Nanobody substitutions against a Bacillota carrier domain-containing protein

The site on this carrier domain-containing protein from Bacillota mixes exposed aliphatic side chains with serines and acidic residues, across helices and loops. A binder has to cover the greasy patches without leaving polar groups buried and unpaired.

Target sequence: MKELMEILEDLLPGIPLEGRTDLVESGDLDSMTILNLISDISDEFDVEIPVSEVVPENFQSPEAIMALIEKLQ

Starting nanobody (VHH): QVQLQESGGGLVQAGGSLRLSCAASGSVSGFDVAGWYRQAPGKEREQVAGIFVNGTELYADSVKGRFTISRDNDTVYLQMNSLKPEDTAVYYCAAAVVDDDSGGRLDIYWGQGTQVTVSS

Modelled complex:
Amino acid sequence: MKELMEILEDLLPGIPLEGRTDLVESGDLDSMTILNLISDISDEFDVEIPVSEVVPENFQSPEAIMALIEKLQ
Amino acid sequence: QVQLQESGGGLVQAGGSLRLSCAASGSVSGFDVAGWYRQAPGKEREQVAGIFVNGTELYADSVKGRFTISRDNDTVYLQMNSLKPEDTAVYYCAAAVVDDDSGGRLDIYWGQGTQVTVSS
Repeated sequence: MKELMEILEDLLPGIPLEGRTDLVESGDLDSMTILNLISDISDEFDVEIPVSEVVPENFQSPEAIMALIEKLQ
Repeated sequence: QVQLQESGGGLVQAGGSLRLSCAASGSVSGFDVAGWYRQAPGKEREQVAGIFVNGTELYADSVKGRFTISRDNDTVYLQMNSLKPEDTAVYYCAAAVVDDDSGGRLDIYWGQGTQVTVSS
């Protein structure tokens, strides 16, 4: 979680992350940022994110993103 | 190497329309997640539109109602209507594709850009 929060803070400077469940729906986490996030996650956690998981629902909150990572490890 | 190739840019009068296309070359299965990016001279690159594998579309506030992203298997499109001089920029596509040579890994690619110029 700590490593994921650092990645998100780098990609979304000044955006509040705690308690959010609408990161994609709100527009804060756009599709290009999600692609950059996937690249950073893959490198940091040594996982491959399947294309079927690249949907808005998996990226709405830091907790949803971390759950996806843990599932792939 | 996979390359994304933009086309459809050019010079257009304000109020006009353009349709951009982005196609992948090489050994790819098609686009899964894609988006359009633009950079005007002296400005930071910004996303204007994106589309996910499940069909969800996202747009920047500055282009909502005027631009439409769409896709088929191998090509991503950006329909740009009611163009304004402020839309003048180099437009880039970016996409995540499955590379069969990489064991089905999701890889992220960028195009070289296409110039769009909107004159008043």

All structures and effects here were computed, and none was confirmed by experiment. Numbering is sequential along each chain, with no antibody scheme. Every substitution was made in the binder and compared with the running best, initially the starting design.

Trial 1. G50S + T56Y changed CDR2, where Gly50 had grazed the target's Ser31 and Thr56 had rested on its Pro56. Predicted binding was about the same, and neither was kept. Ser50 hydrogen-bonded to Ser31, while Tyr56 stayed on Pro56 and bonded to Glu25. Lost packing against the target's Val51, Val54 and Val55 may have offset these gains.

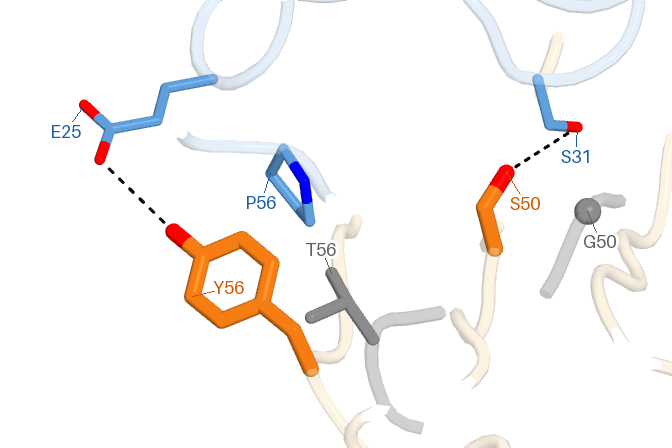
G50S + T56Y near Glu25, Ser31 and Pro56, with old side chains gray, new ones orange and target residues blue. Throughout, dashed lines are the polar contacts of just the one model drawn; the text follows the consensus of the predictions, so the two can differ.

Trial 2. G35R + F52M replaced a CDR1 glycine at the edge of the target's Ser31 and a CDR2 ring lying on its Ile34, Val55 and Pro56. The variant scored below the running best and was dropped. It had no reliable pose; a long, charged arginine may not have fitted in a glycine's space, but the two effects could not be separated.

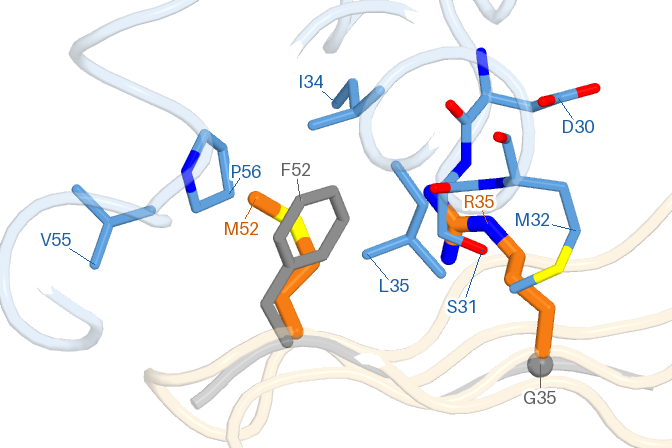
G35R + F52M laid onto the earlier pose, near the target's Ser31, Ile34, Val55 and Pro56.

Trial 3. A34G + T56V altered Ala34 in CDR1, which had no steady contact, and Thr56, which lay on the target's Pro56. The pair scored level with the running best and was set aside. Val56, shaped like threonine, stayed on Pro56. The pose shifted, trading contacts with the target's Val54 and Val55 for new ones with Asp30 and Met32.

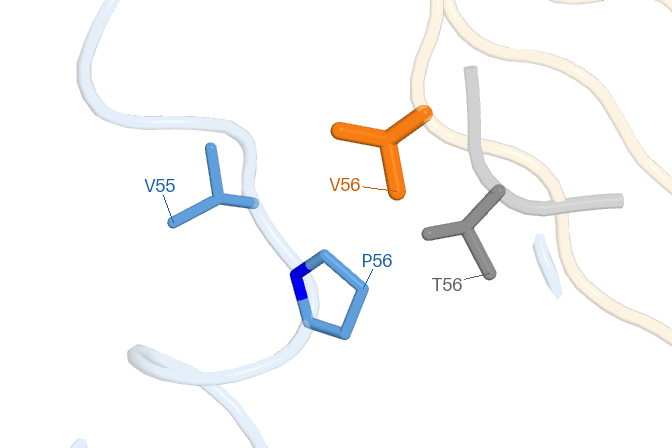
T56V beside the target's Val55 and Pro56.

Trial 4. G104Y + L106Y changed CDR3, where Gly104 had made no steady contact and Leu106 had touched the target's Ile38 and Val51. Predicted binding was stronger, and this became the running best. Tyr104 lay against the target's Ser42 and Glu48 and hydrogen-bonded to Asp43, while Tyr106 covered Leu35. The binder's framework Tyr37 also gained a bond to Asp30. The rings probably helped by covering more of the helix, though neither was tested alone.

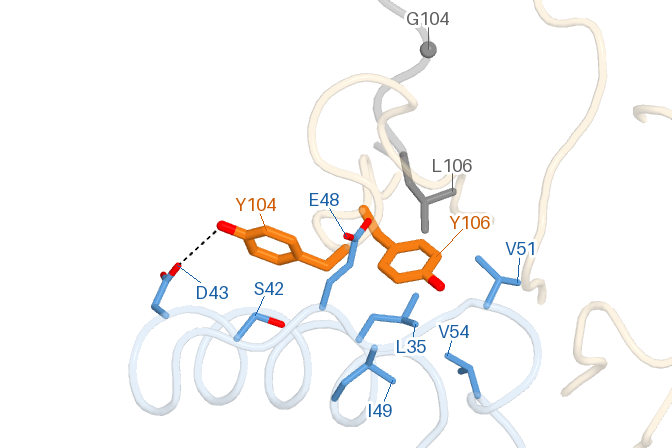
G104Y + L106Y near the target's Leu35, Ser42, Asp43 and Glu48, with the old binder laid onto the new pose.

Trial 5. A34T enlarged a residue that now brushed the target's Met32. Predicted binding hardly moved, and alanine stayed. Thr34 made the same marginal contact, suggesting that this side chain contributed little.

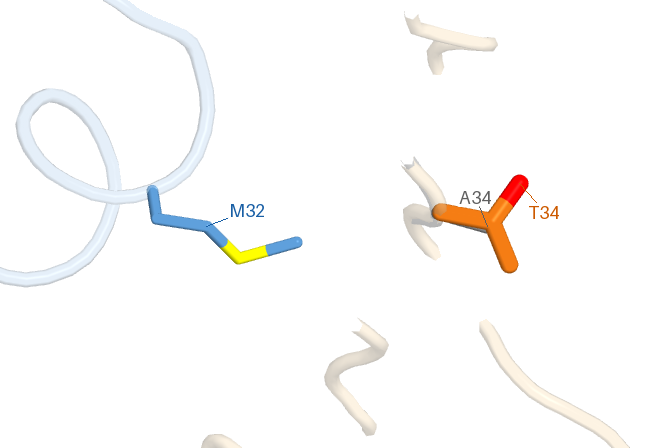
A34T beside the target's Met32.

Trial 6. A34I + R105K changed that alanine near the target's Met32, along with a CDR3 arginine now salt-bridged to its Asp43. The variant scored about even and was not kept. Ile34 found no steady partner, and Lys105 only skimmed the target's Ser39. The lost salt bridge may have been worth little, as is common for ion pairs exposed to water.

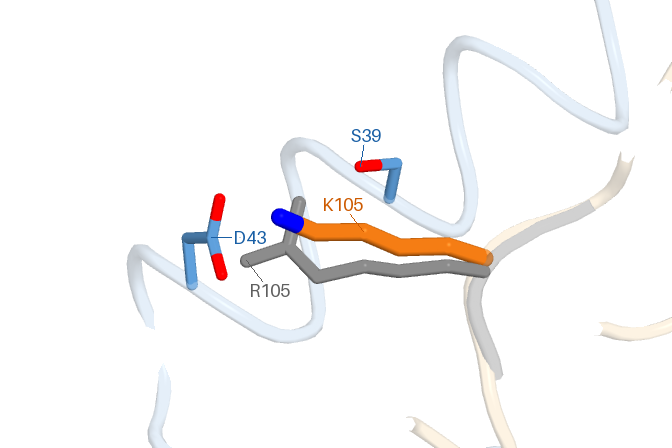
R105K near the target's Ser39 and Asp43.

Trial 7. Y104N + R105S removed the ring on the target's Ser42 and Glu48, and both residues' bonds to its Asp43. Predicted binding was essentially unchanged, so the running best stood. Asn104 nestled against the target's Ile38, Ser42, Glu48 and Ile49, hydrogen-bonding to the Ile49 backbone, while Ser105 hardly engaged. A smaller polar residue could apparently compensate by reaching the main chain.

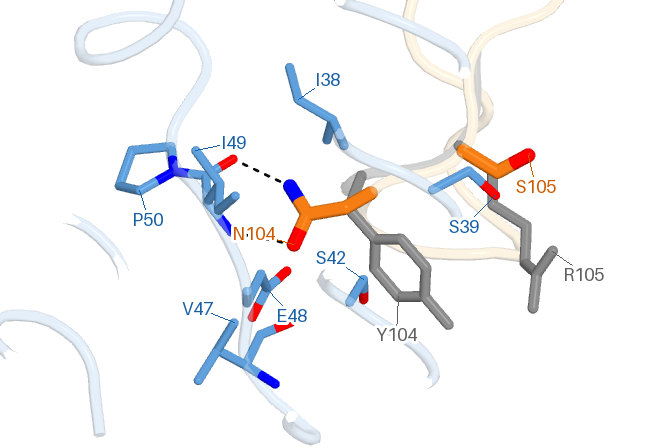
Y104N + R105S near the target's Ile38, Ser42, Glu48 and Ile49.

Trial 8. L58W + V98A changed a CDR2 leucine on the target's Val24 and Pro56 and a CDR3 valine on its Val51. The result was level with the running best and was not carried forward. Trp58 packed against Val24 and Gly27 and bonded to the backbone of Val24 and Glu25, whereas Ala98 lost contact. A gain and a loss may have cancelled.

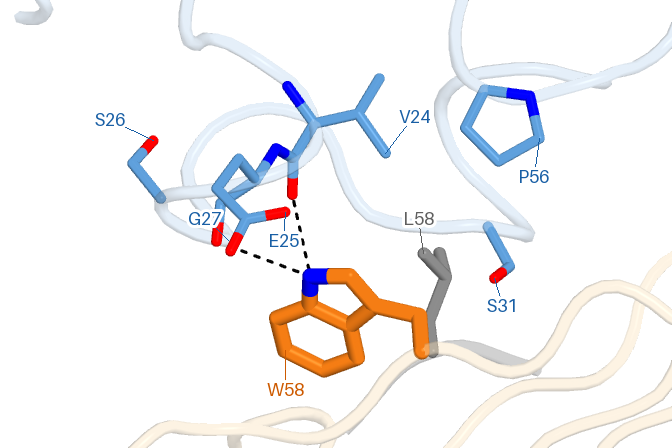
L58W near the target's Val24, Glu25, Gly27 and Pro56.

Trial 9. F52I replaced the ring then lying on the target's Ser31, Ile34, Val54 and Pro56. Predicted binding was much stronger, and this became the running best. Ile52 packed against Ser31, Val54, Val55 and Pro56. The binder's Val33 also reached Ser31, its Ala34 backbone hydrogen-bonded to that serine, and its Val53 moved from the target's Val51 to Val54. The compact, branched side chain probably let CDR1 and CDR2 settle closer.

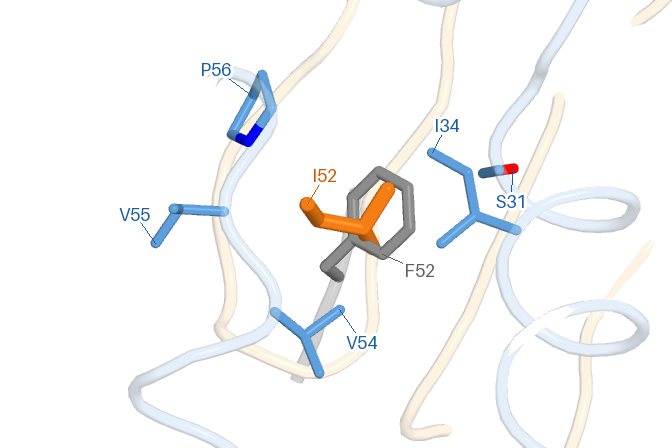
F52I near the target's Ser31, Val54, Val55 and Pro56, with the old binder laid onto the new pose.

Trial 10. D32A + V33I changed CDR1, where Asp32 had no steady partner and Val33 sat against the target's Ser31, Met32 and Leu35. The variant scored far below the running best and was discarded. No dependable pose emerged. Isoleucine may have crowded a snug position, or the aspartate may have supported the loop's shape.

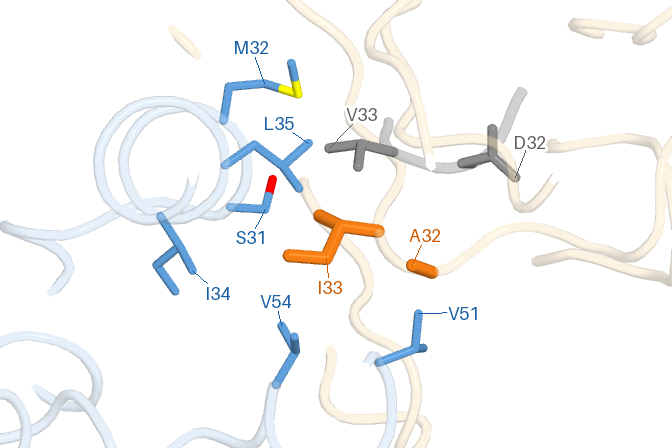
D32A + V33I with the target's Ser31, Met32, Leu35 and Val51.

Trial 11. V53Y replaced the CDR2 valine resting on the target's Val54. Predicted binding was much weaker, and valine was retained. Tyr53 lay against the target's Val51 and Ser52 and bonded to the Ser52 backbone. However, the binder's Val33 left Ser31 and Met32, and its Ala34 lost the backbone bond to Ser31. The bulky ring seemed to win its own contacts by displacing CDR1.

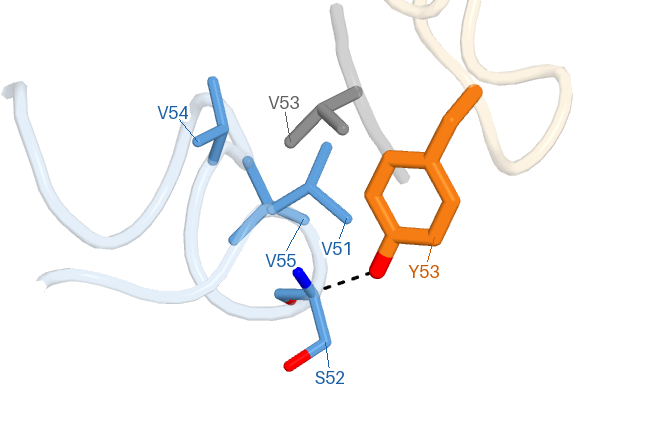
V53Y near the target's Val51, Ser52 and Val54, with the old binder laid onto the new pose.

Trial 12. I52W + N54G changed Ile52, on the target's Ser31 and Val54 to Pro56, and Asn54, which touched its Val51 and Val54 and bonded to the Val54 backbone. The pair scored far below the running best and was dropped. Trp52 spread as far as the target's Val24 and Asp30, but Gly54 made no hydrogen bond, and the binder's Tyr104 lost its bonds to Ser39 and Val51. Excess bulk, the missing amide or both could have been responsible.

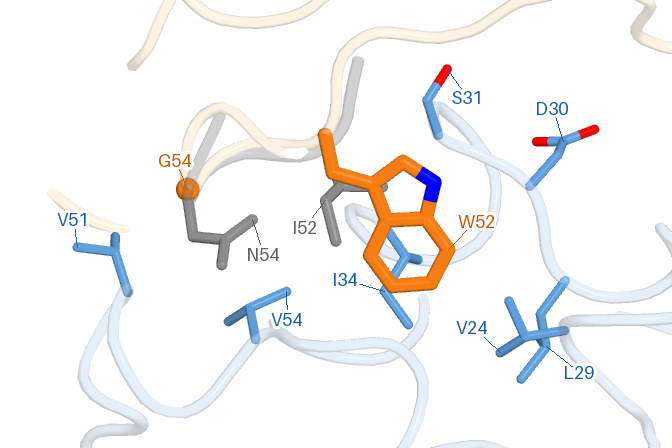
I52W + N54G near the target's Val24, Asp30, Ser31, Val51 and Val54.

Trial 13. G50N + Y106M replaced the glycine beside the target's Ser31 and a tyrosine that covered its Leu35, Asn36 and Ser39 and bonded to Asn36. Predicted binding was far weaker, and both were rejected. Without a trustworthy pose the cause stayed unclear, though asparagine may have been too large next to Ser31.

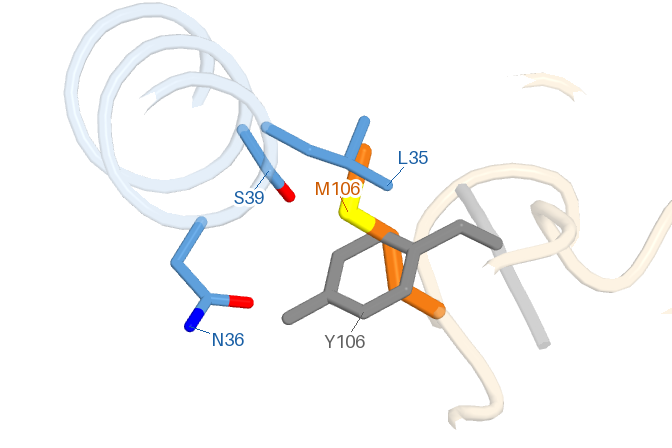
Y106M laid onto the earlier pose, near the target's Leu35, Asn36 and Ser39.

Trial 14. Y104H + Y106F changed both CDR3 tyrosines. Tyr104 now lay on the target's Ile38, Ser39, Ile49 and Val51, bonding to the backbone of Ile49 and Val51, while Tyr106 bonded to Asn36. The variant scored below the running best and was not kept. His104 turned to Ser39, Ser42 and Asp43, giving up those backbone bonds, and Phe106 kept its packing without the Asn36 bond. Either polar loss could have explained the decline.

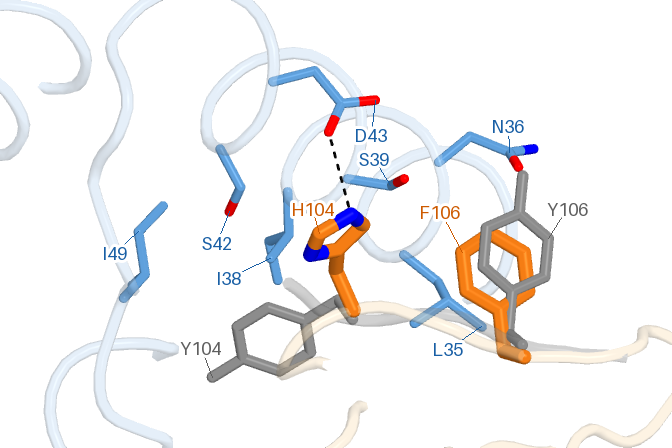
Y104H + Y106F near the target's Leu35, Asn36, Ser39, Asp43 and Ile49.

Trial 15. I51V + Y106N shortened a CDR2 residue that grazed the target's Ser31 and replaced the tyrosine on its Leu35, Asn36 and Ser39. Predicted binding was stronger, and the pair entered the running best. The binder's Val51 remained marginal, and Asn106 packed only against Leu35. The contacts did not explain the gain, but the ring at 106 and its Asn36 bond were evidently dispensable here.

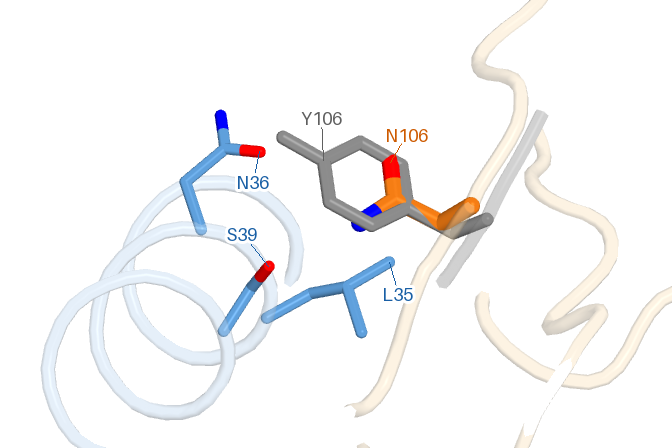
Y106N near the target's Leu35, Asn36 and Ser39.

Trial 16. N54F + N106A replaced the asparagine bonded to the target's Val54 backbone and the one resting on its Leu35. The variant scored far below the running best and was discarded. Phe54 touched the target's Val51 and Ser52 without a hydrogen bond, and Ala106 lost contact. As in trial 12, removing Asn54 accompanied a large drop, hinting that its amide mattered.

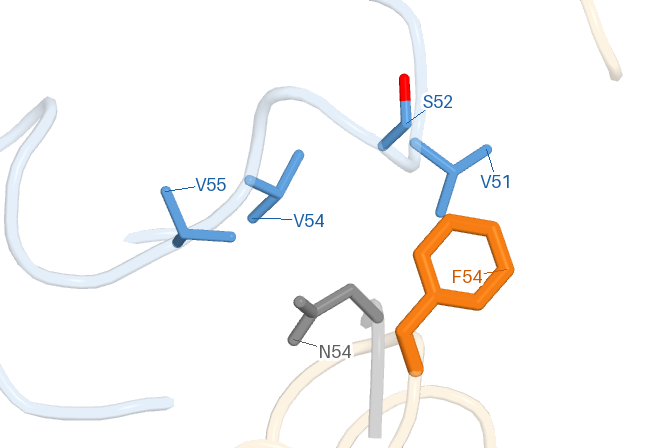
N54F near the target's Val51, Ser52, Val54 and Val55.

Trial 17. T56S + G103P changed the threonine on the target's Pro56 and a CDR3 glycine skimming its Ser39 and Ser42. Predicted binding was much weaker, so neither stayed. Ser56 still touched Pro56, but Pro103 made no steady contact. The binder's Val98 and Asn106 left Leu35, and its Tyr104 lost packing on the target's Val51. Proline's restricted backbone may have reshaped CDR3.

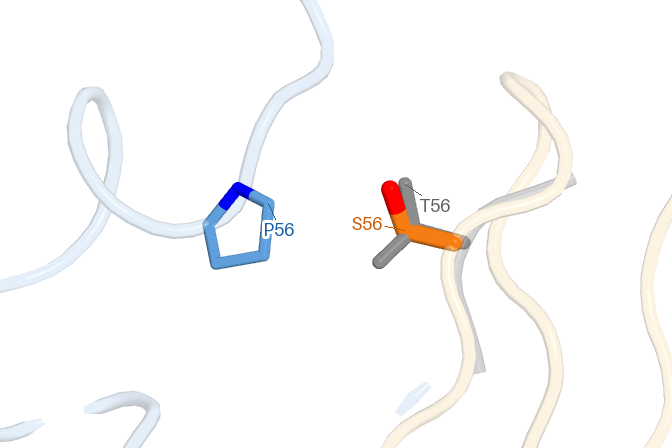
T56S beside the target's Pro56.

Trial 18. A96G + Y104F changed a CDR3 alanine on the fringe of the target's Met32 and Leu35, and the tyrosine bonded to its Ile49 and Val51 backbone. The pair scored far below the running best and was dropped. Gly96 remained peripheral, while Phe104 had no steady contact at all. The hydroxyl had probably anchored the ring, although glycine could also have loosened the loop.

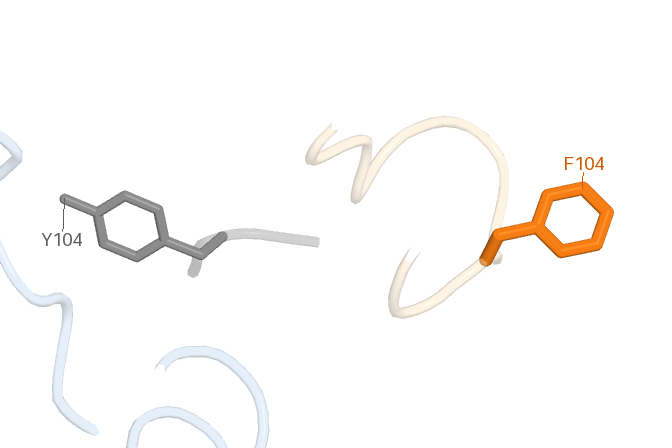
Y104F with the old binder laid onto the new pose and no target residue close enough to be drawn.

Trial 19. T56S + L58F altered the CDR2 residues on the target's Pro56 and Val24, respectively. Predicted binding was far weaker, and the running best stood. Phe58 extended to the target's Ser31, Ile34 and Pro56, while Ser56 kept only faint contact. The binder's Ile52 came off Ser31 and Pro56, and its Ala34 lost the bond to Ser31. The ring may have intruded on Ile52's space, with the smaller serine possibly adding to the loss.

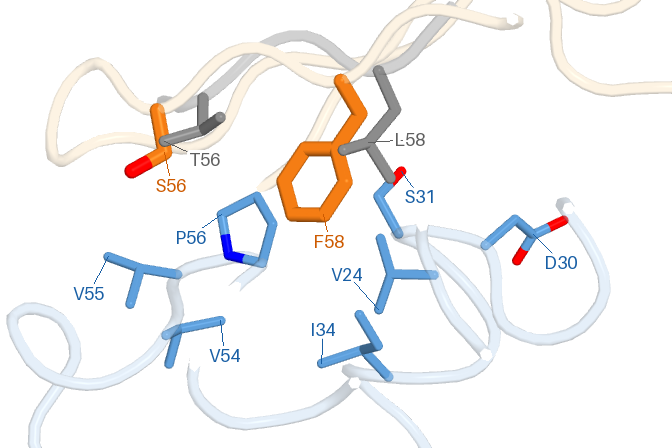
T56S + L58F near the target's Val24, Ser31, Ile34 and Pro56.

The best design overall came from trial 15 and carried I51V + F52I + G104Y + L106N relative to the start. Its predicted binding was much stronger than the starting design's, and its interface was modelled with confidence.

Final sequence: QVQLQESGGGLVQAGGSLRLSCAASGSVSGFDVAGWYRQAPGKEREQVAGVIVNGTELYADSVKGRFTISRDNDTVYLQMNSLKPEDTAVYYCAAAVVDDDSGYRNDIYWGQGTQVTVSS

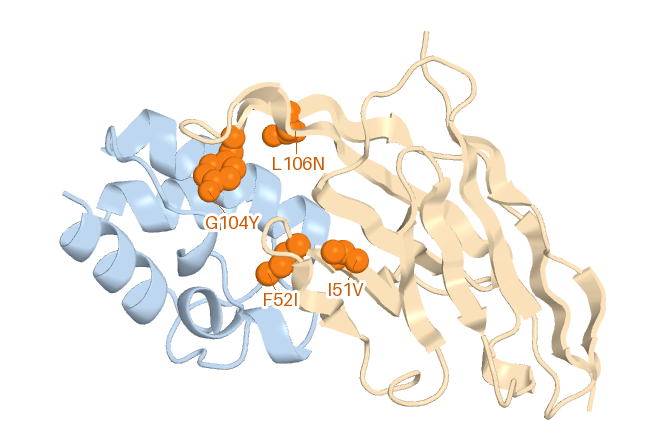
The final complex, with the target pale blue, the binder pale orange and side chains that differ from the start as orange spheres.

The predictions favored compact aliphatic packing around the target's Ser31, Val54 and Pro56. Isoleucine at binder position 52 gave the clearest gain, and valine suited 53 far better than tyrosine. The binder's Val33 covered Ser31, Met32 and Leu35, while its Ala34 backbone and framework Gln47 hydrogen-bonded to Ser31. Its Tyr37 engaged Asp30 and Met32, and its Thr56 and Leu58 covered Pro56 and Val24.

The predictions also favored polar side chains that reached the target's exposed backbone: Asn54 at Val54, and Tyr104 at Ile49 and the target's Val51. Position 106 needed no ring, as asparagine against Leu35 sufficed. The side chain at 34 and the salt bridge from 105 appeared to matter little.

The main thing to avoid was bulk in CDR2 that disturbed the contacts around Ser31, even when it added contacts of its own. Removing the polar group at 54 or 104, shrinking Thr56 to serine, enlarging Val33, and placing arginine at 35, asparagine at 50 or proline at 103 also accompanied weaker predicted binding, though each was tried only alongside another substitution.